Mutating a minibinder against a DUF5991 domain-containing protein

The surface this binder covers is made of strands and neighbouring loops, with a mix of hydrophobic, polar and charged side chains. It belongs to the target, a DUF5991 domain-containing protein from Sphingomonadales. All structures and binding outcomes here are computed predictions, not measurements.

Target sequence: MTRSTIRFAVLGMAAFAVASATAAPAGWNGTYLYEQSLGPNLTREVVPFVNHRLVLDQRGCRLTVRGYQTDEQIICDAVRRGAGLEIRFRSYADGSTANKYGVKIYRPGQPLFALTKETGGLTTTWQSYTHKPERAKQGVFFRKS

Starting binder, 67 residues: MKAVSFERFAFKVPDDLRAKFKYDGDGNLQLRVYEPDASDSNPIMIVTIDKDDPGRPTAKTAPELQQ

Structure prediction before any mutation:
């Protein structure tokens, strides 16, 4: 009893090569919010602001930055680093690595900031993220909503 | 605090105040802030966004506005 065995080529791999999103590491799923004040007023708290929204889920990492003179949608990669997470630039939402002004501010894979779960809350350590606060290198900025 | 926005500009303003955006005669944008019952001619604060330097808004408060 002899049976001819035909090995089917794995044709499906090439068809899915453009899907590069990686699910967020386990335990990090959620939406993380940081409202950034851009300066105080002298008598009342009338201040320009920027909202930072980080979404980590099965579809990966998305970072939106919206407010005073800012409207960016970033696709990111969330990479486990020890007890924390490093958020790395991949592209803008349109798939480009150039912003809406045609400027390549970040390279693919460039670290933007890191998140660390600590007793006092979620600590952000700023890296190359251009929307980071001017005077702080680290602190509590993002909060899980 | 409440968010108010116009075009590419966004501010947080106390919930109990009114705020309106208005262009001045030179093309600069103002955020004019009022007590809840004040007329539009009596702002307690004006935040000015200079068309040539929009990254650096400035504010004048009630003592400065009543000069």
């Amino acid at each position: 009893m002899t049976r001819s065995t035909i090995r089917f080529a794995v044709l499906g791999m090439a068809a899915f090569a453009v899907a590069s999103a990686t699910a967020a590491p386990a335990g990090w799923n959620g939406t993380y919010l940081y409202e950034q004040s851009l300066g105080p007023n002298l008598t009342r708290e009338v201040v320009p602001f920027v909202n930072h929204r980080l979404v980590l889920d099965q579809r990966g990492c998305r970072l939106t930055v919206r407010g005073y003179q800012t409207d960016e949608q970033i696709i990111c990669d969330a990479v486990r680093r020890g007890a924390g997470l490093e958020i790395r630039f991949r592209s803008y939402a349109d798939g480009s690595t150039a912003n809406k002004y045609g400027v390549k501010i970040y390279r693919p894979g460039q670290p933007l900031f890191a998140l660390t779960k600590e007793t006092g809350g979620l600590t952000t350590t700023w890296q190359s993220y251009t929307h980071k606060p001017e005077r702080a290198k680290q602190g509590v900025f993002f909060r899980k909503s | 605090m409440k968010a108010v926005s116009f075009e590419r500009f966004a501010f947080k303003v106390p919930d109990d105040l009114r705020a309106k955006f208005k262009y001045d005669g030179d093309g600069n944008l103002q955020l004019r802030v009022y007590e809840p019952d004040a007329s539009d001619s009596n702002p307690i604060m004006i935040v000015t966004i200079d068309k040539d330097d929009p990254g650096r808004p400035t504010a004048k408060t009630a003592p400065e506005l009543q000069q």

Mutations always refer to the binder. Each design is made from, and compared with, the best design so far, called the parent. The first parent is the starting binder, which has no reliable predicted placement on the target.

(1) Does D40E, in a loop whose contacts are unknown, weaken the predicted interaction? No, it is essentially unaffected. Binder E40 makes no consistent contact with the target, so a longer side chain with the same charge probably changes little. The parent stays.

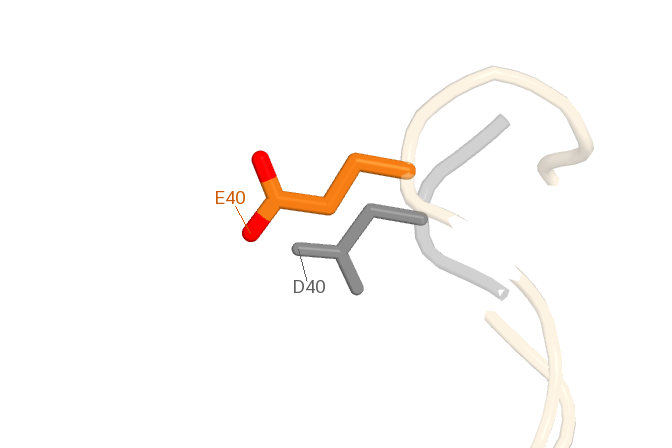
D40E, with the old side chain gray and the new one orange; target residues, blue in these close-ups, are too distant to appear here. Dashes in these pictures mark polar contacts in a single prediction; the text goes by what most predictions agree on, which may be fewer bonds.

(2) Binder V47 lies in strand 5, with no established contacts. Does V47Y help or hurt? It hurts predicted binding and is dropped. The binder still has no dependable placement, so contacts cannot explain why the larger ring fares worse.

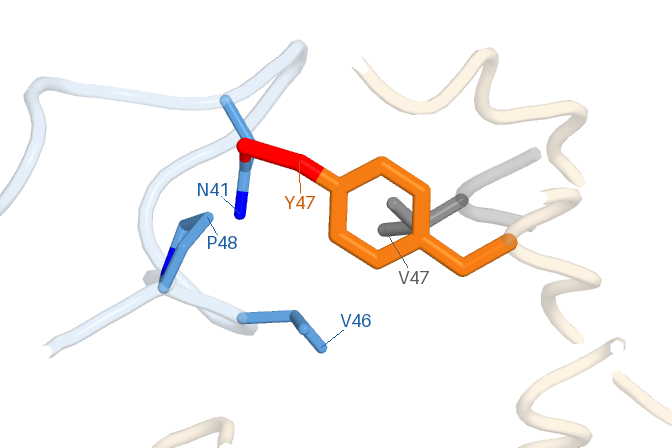
V47Y, with target N41, V46 and P48.

(3) Binder M45, also in strand 5, likewise has no known partners. True or false: M45Y strengthens predicted binding. True, it improves. The binder now takes a defined position, with its Y45 against target T43, R44 and V46. A flat, rigid ring plausibly gives this loop a better surface to rest on than flexible methionine does. This design becomes the parent.

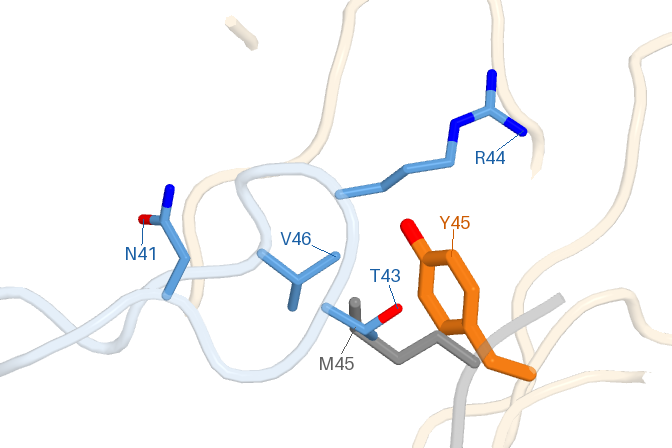
M45Y, with target N41, T43, R44 and V46.

(4) In strand 2, binder F11 packs against target V46, V47, P48 and Y68. Binder K12 forms a salt bridge with target E35, touches target F49 and shares a backbone hydrogen bond with target V47. Binder Y45 meets target T43, R44 and V46. Give a verdict on F11G/K12Q/Y45E: tighter, looser or the same? Far looser, as predicted, and the defined placement is lost. Removing two rings and a salt bridge probably strips away much of the interface, though no single mutation can be blamed. The parent stays.

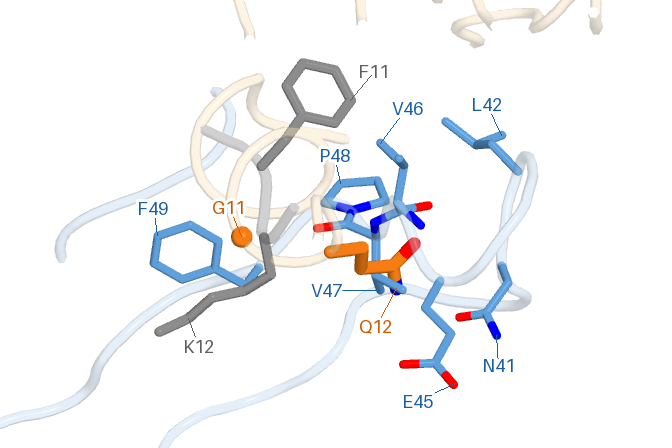
F11G and K12Q laid onto the parent's pose, with target residues including V46, V47, P48 and F49.

(5) Binder P54, in a loop, rests against target Q69 and hydrogen-bonds through its backbone to target Y68. Does P54T weaken the modelled interaction? Yes, it does, and the binder's position becomes uncertain. Proline restricts the backbone and may hold this loop in shape for those contacts. It is retained.

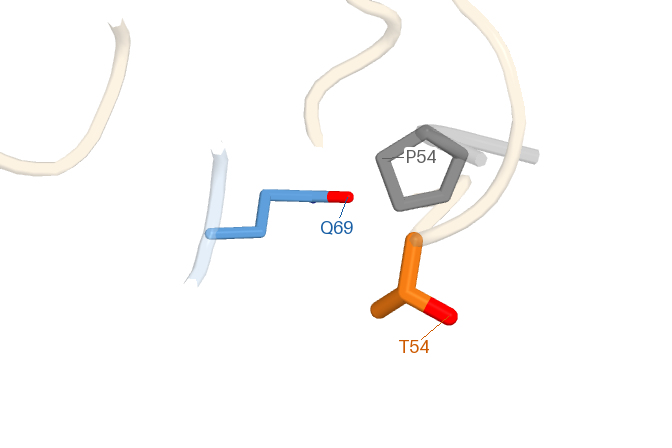
P54T, with target Q69.

(6) Binder T61, in strand 6, only grazes target T43. Does T61K help or hurt? Neither, in the prediction. Binder K61 finds no lasting partner, suggesting that this position is peripheral. The mutation is not kept.

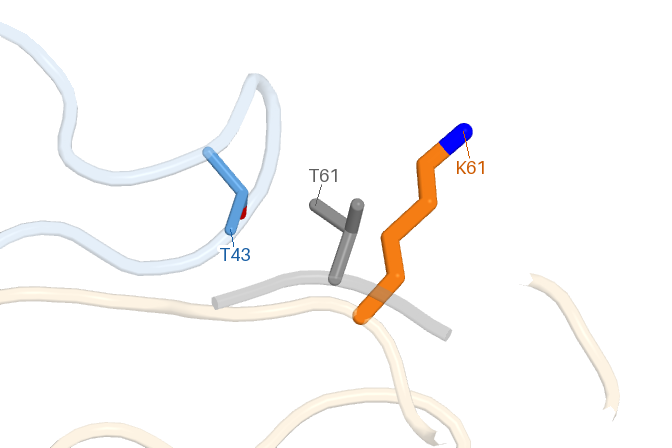
T61K, with target T43.

(7) Binder A10, in strand 2, sits against target F49 and G67. Binder F11 covers target V46, V47, P48 and Y68, and binder Y45 meets target T43, R44 and V46. True or false: A10L/F11V/Y45W strengthens predicted binding. False; it gets far weaker, and no clear binding mode remains. All three replacements are hydrophobic, so size and shape are the likely problem, but their effects cannot be separated. The parent stays.

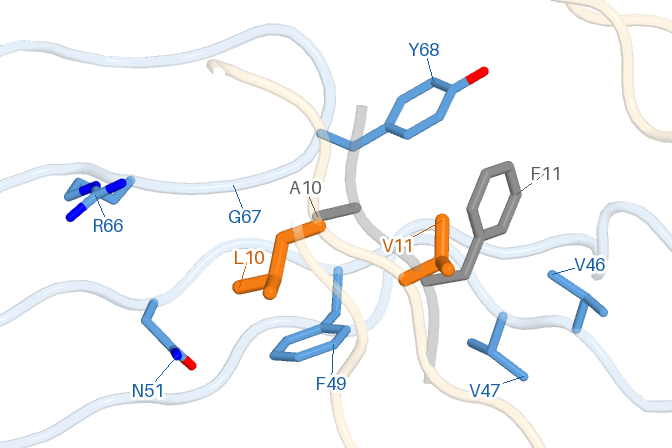
F11V and A10L, with target residues including V46, V47, F49, G67 and Y68.

(8) Consider binder A10 alone, beside target F49 and G67. Is binding with A10E tighter, looser or the same? It is predicted to be looser, with no reliable placement. Glutamate probably brings too much bulk, or a charge that is costly to bury, into a space suited to a methyl group. Alanine stays.

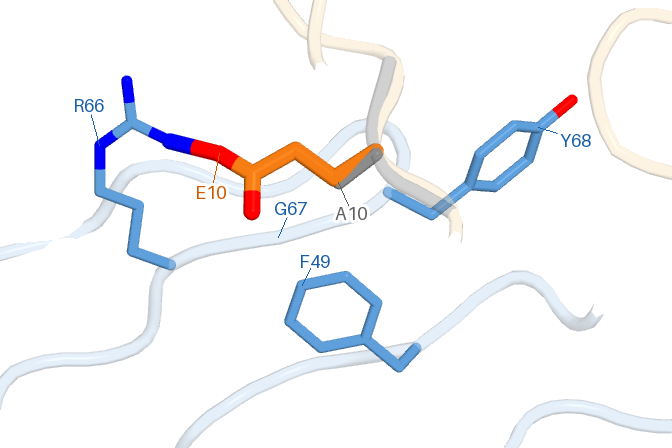
A10E, with target F49, R66, G67 and Y68.

(9) Binder A3, in strand 1, touches target F49. In a binder loop, P54 contacts target Y68 and Q69, and G55 brushes target Q69. Does A3W/P54I/G55R weaken the predicted interaction? Yes, greatly, and the complex is no longer well defined. Tryptophan may crowd target F49, or the loop may change shape without its proline and glycine; this design cannot distinguish the two. It is discarded.

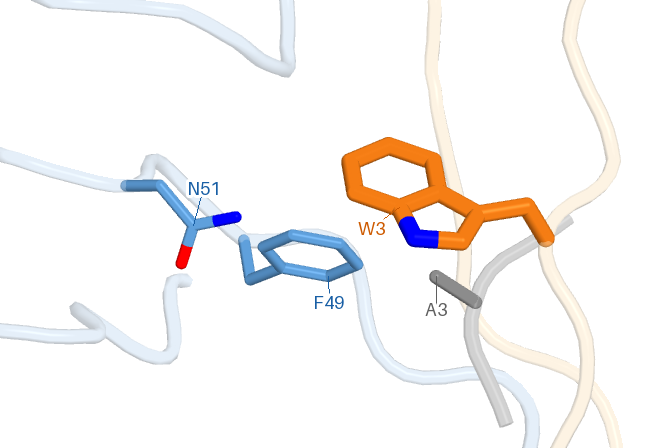
A3W, with target F49 and N51.

(10) Binder F9, in strand 2, lies against target Y68 and Q69. Does F9L help or hurt? Neither: computed binding is about the same. Leucine keeps the contact with target Y68 but loses target Q69. Meanwhile binder R8 gains a hydrogen bond to the backbone of target Q69 and comes near the like-charged target K100. These changes may offset one another. The parent keeps F9.

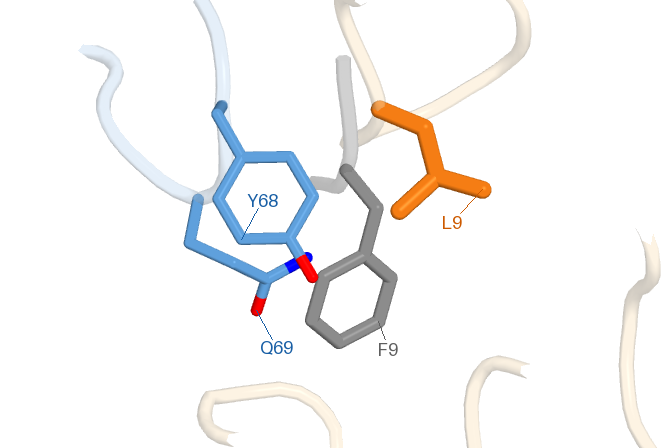
F9L, with target Y68 and Q69.

(11) Binder K12 pairs with target E35, touches target F49 and bonds to the backbone of target V47. Binder V33, in strand 4, has no regular partner, while binder V47 touches target L42. True or false: K12F/V33I/V47I strengthens predicted binding. True, by a large margin. Binder F12 gives up the salt bridge but keeps the backbone bond and spreads across target E35, V47 and F49. Binder I47 reaches target V46 as well as L42, binder I33 grazes target V46, and binder L17 now meets target R44. Broader hydrophobic packing probably outweighs the lost charge pair, although the credit belongs to the set. This design becomes the parent.

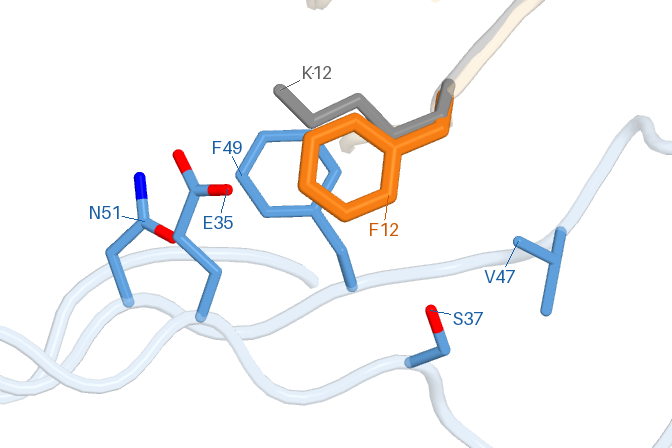
K12F, with target E35, S37, V47, F49 and N51.

(12) Binder F12 covers target E35, V47 and F49, binder I47 touches target L42 and V46, and binder T61 has no persistent contact. Give a verdict on F12K/I47V/T61E: tighter, looser or the same? Looser, in the prediction. The salt bridge to target E35 returns, but position 12 stops packing against target V47, position 47 loses target V46, and binder L17 leaves target R44. Binder E61 only skims target T43. Since binder I33 remains, this suggests that binder F12, I47 or both matter, though T61E clouds the comparison. The parent stays.

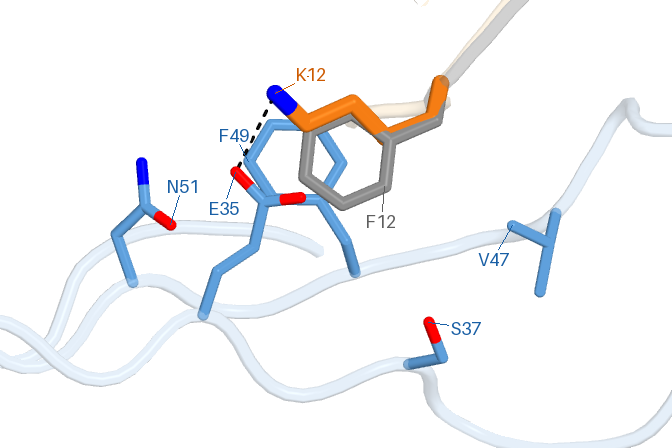
F12K, with target E35, S37, V47, F49 and N51.

(13) Binder S41 sits in a loop and makes no consistent target contact. Does S41D weaken the predicted interaction? Yes, it does. Aspartate has no regular partner either, so the contacts leave this result unexplained. Serine is retained.

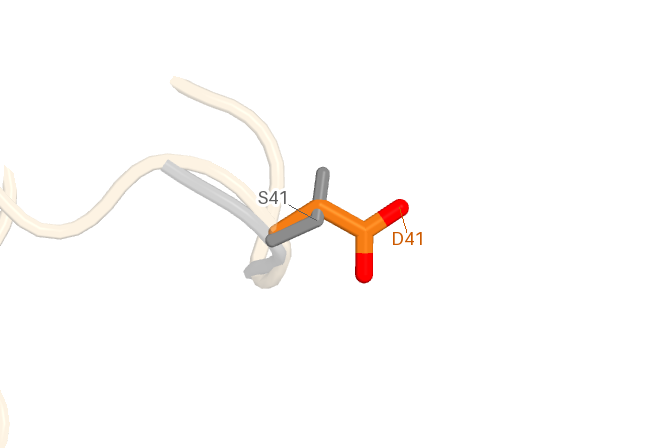
S41D, with no target residue near enough to draw.

(14) Binder A10 nestles against target F49 and G67 and, in this parent, shares a backbone hydrogen bond with target F49. Does A10G help or hurt? It hurts predicted binding badly, leaving the binder without a settled position. Glycine removes the packing methyl group and probably makes the strand too flexible to pair well. Alanine stays.

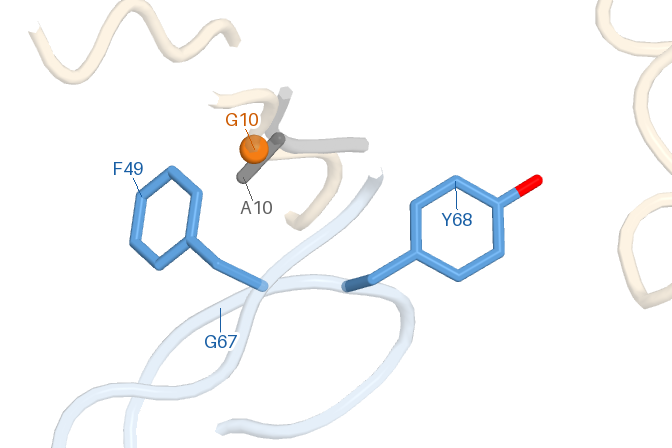
A10G, with target F49, G67 and Y68.

(15) Binder M1, at the chain's start, touches target E45. Binder A10 meets target F49 and G67, and binder F12 meets target E35, V47 and F49. True or false: M1V/A10L/F12R strengthens predicted binding. False; it gets much weaker, and no trustworthy arrangement emerges. Crowding at position 10 and loss of the ring at position 12 would fit earlier designs, but neither is isolated here. The parent stays.

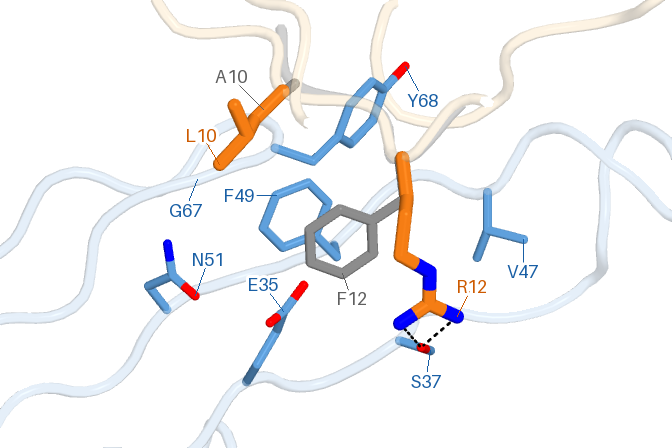
F12R and A10L, with target residues including E35, V47, F49 and G67.

(16) Binder R8, in a loop, shares a backbone hydrogen bond with target Q69. Binder F12 lies over target E35, V47 and F49, and binder Y45 over target T43 and R44. Is binding with R8N/F12N/Y45F tighter, looser or the same? Looser, as modelled. Binder N8 keeps the backbone bond and also packs against target Q69, while binder F45 keeps tyrosine's partners. Binder N12 retains its backbone bond, touches target F49 and hydrogen-bonds to target E35, but no longer packs against target V47. That smaller hydrophobic contact is a plausible cause, though the other mutations may contribute. None is kept.

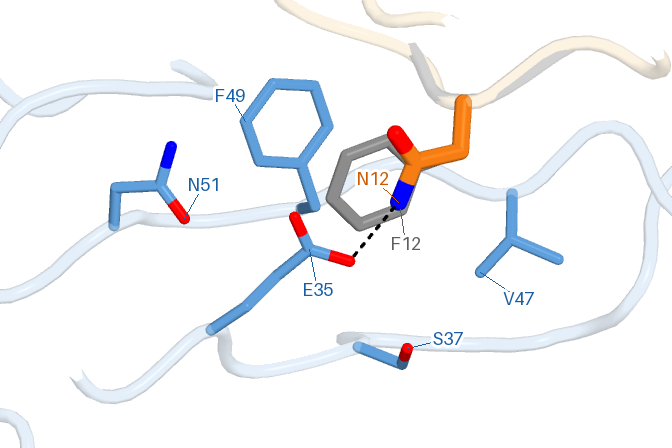
F12N, with target E35, S37, V47, F49 and N51.

(17) Binder Y45 rests on target T43 and R44. Does Y45R weaken the predicted interaction? Yes, severely. Arginine still touches target T43 and gains a salt bridge with target E45, but loses the packing against target R44, and binder A59 parts from target T43. The new charge pair apparently cannot replace the ring, perhaps partly because target R44 is also positive. Tyrosine stays.

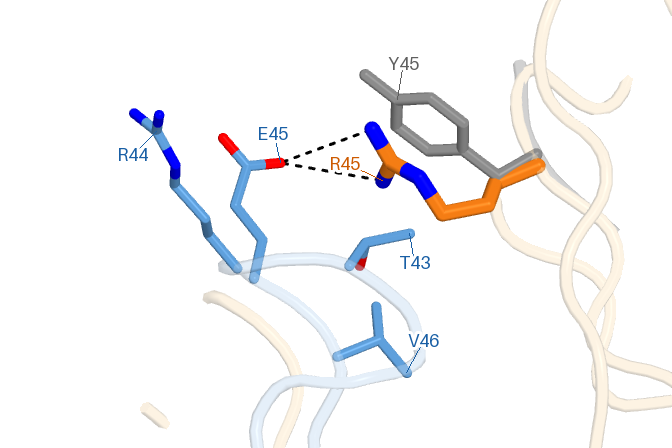
Y45R, with target T43, R44, E45 and V46.

(18) Binder M1 leans on target E45. Does M1H help or hurt? It helps predicted binding. Binder H1 trades that contact for a hydrogen bond to target E35, while binder G55 loses a backbone hydrogen bond to target Q69. Histidine may supply a useful polar partner for an acid that otherwise lies against binder F12. The mutation is kept.

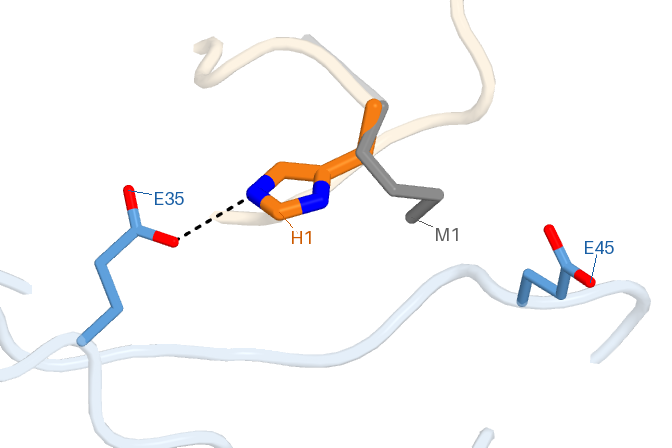
M1H, with target E35 and E45.

The best design overall is design 18, which carries M1H/K12F/V33I/M45Y/V47I. It is predicted to bind far better than the starting binder, with a confidently modelled interface.

Final sequence: HKAVSFERFAFFVPDDLRAKFKYDGDGNLQLRIYEPDASDSNPIYIITIDKDDPGRPTAKTAPELQQ

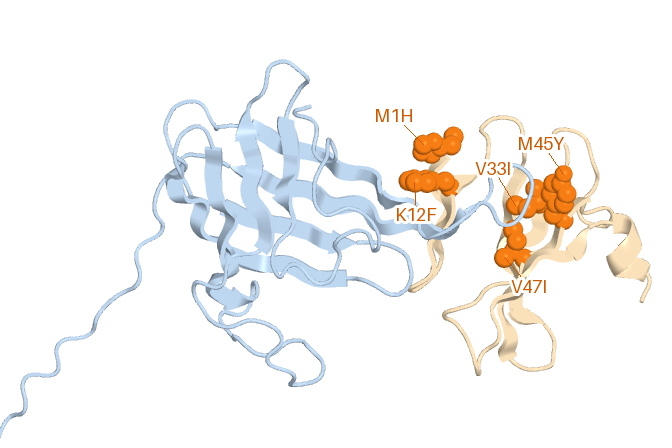
The final complex, with the target pale blue, the binder pale orange and side chains that differ from the start as orange spheres.

The predictions favor a binder whose strand 2 pairs with a target strand, through backbone hydrogen bonds from binder positions 10 and 12 to target F49 and V47, respectively. Position 10 is best as alanine, small enough to fit against target F49 and G67. Binder F11 spans target L42, V46, V47, P48 and Y68, and binder F12 covers target E35, V47 and F49. Large hydrophobic rings appear to suit both, though they were changed only alongside other positions. Position 9 accepts phenylalanine or leucine against target Y68.

Along the target loop from L42 to V46, the predictions favor tyrosine at binder position 45 and, less certainly, isoleucine at 47. Binder P14, P57 and A59 add packing there, and binder E35 forms a salt bridge with target R44, though none of these was varied. Elsewhere they favor binder P54 beside target Y68 and Q69, and a histidine at binder position 1 to hydrogen-bond with target E35.

In the binder, they argue against glycine or glutamate at 10, arginine at 45, tyrosine at 47, threonine at 54 and, for unclear reasons, aspartate at 41. Leucine at 10 is also suspect. Above all, they discourage trading close aromatic packing for a salt bridge on this surface.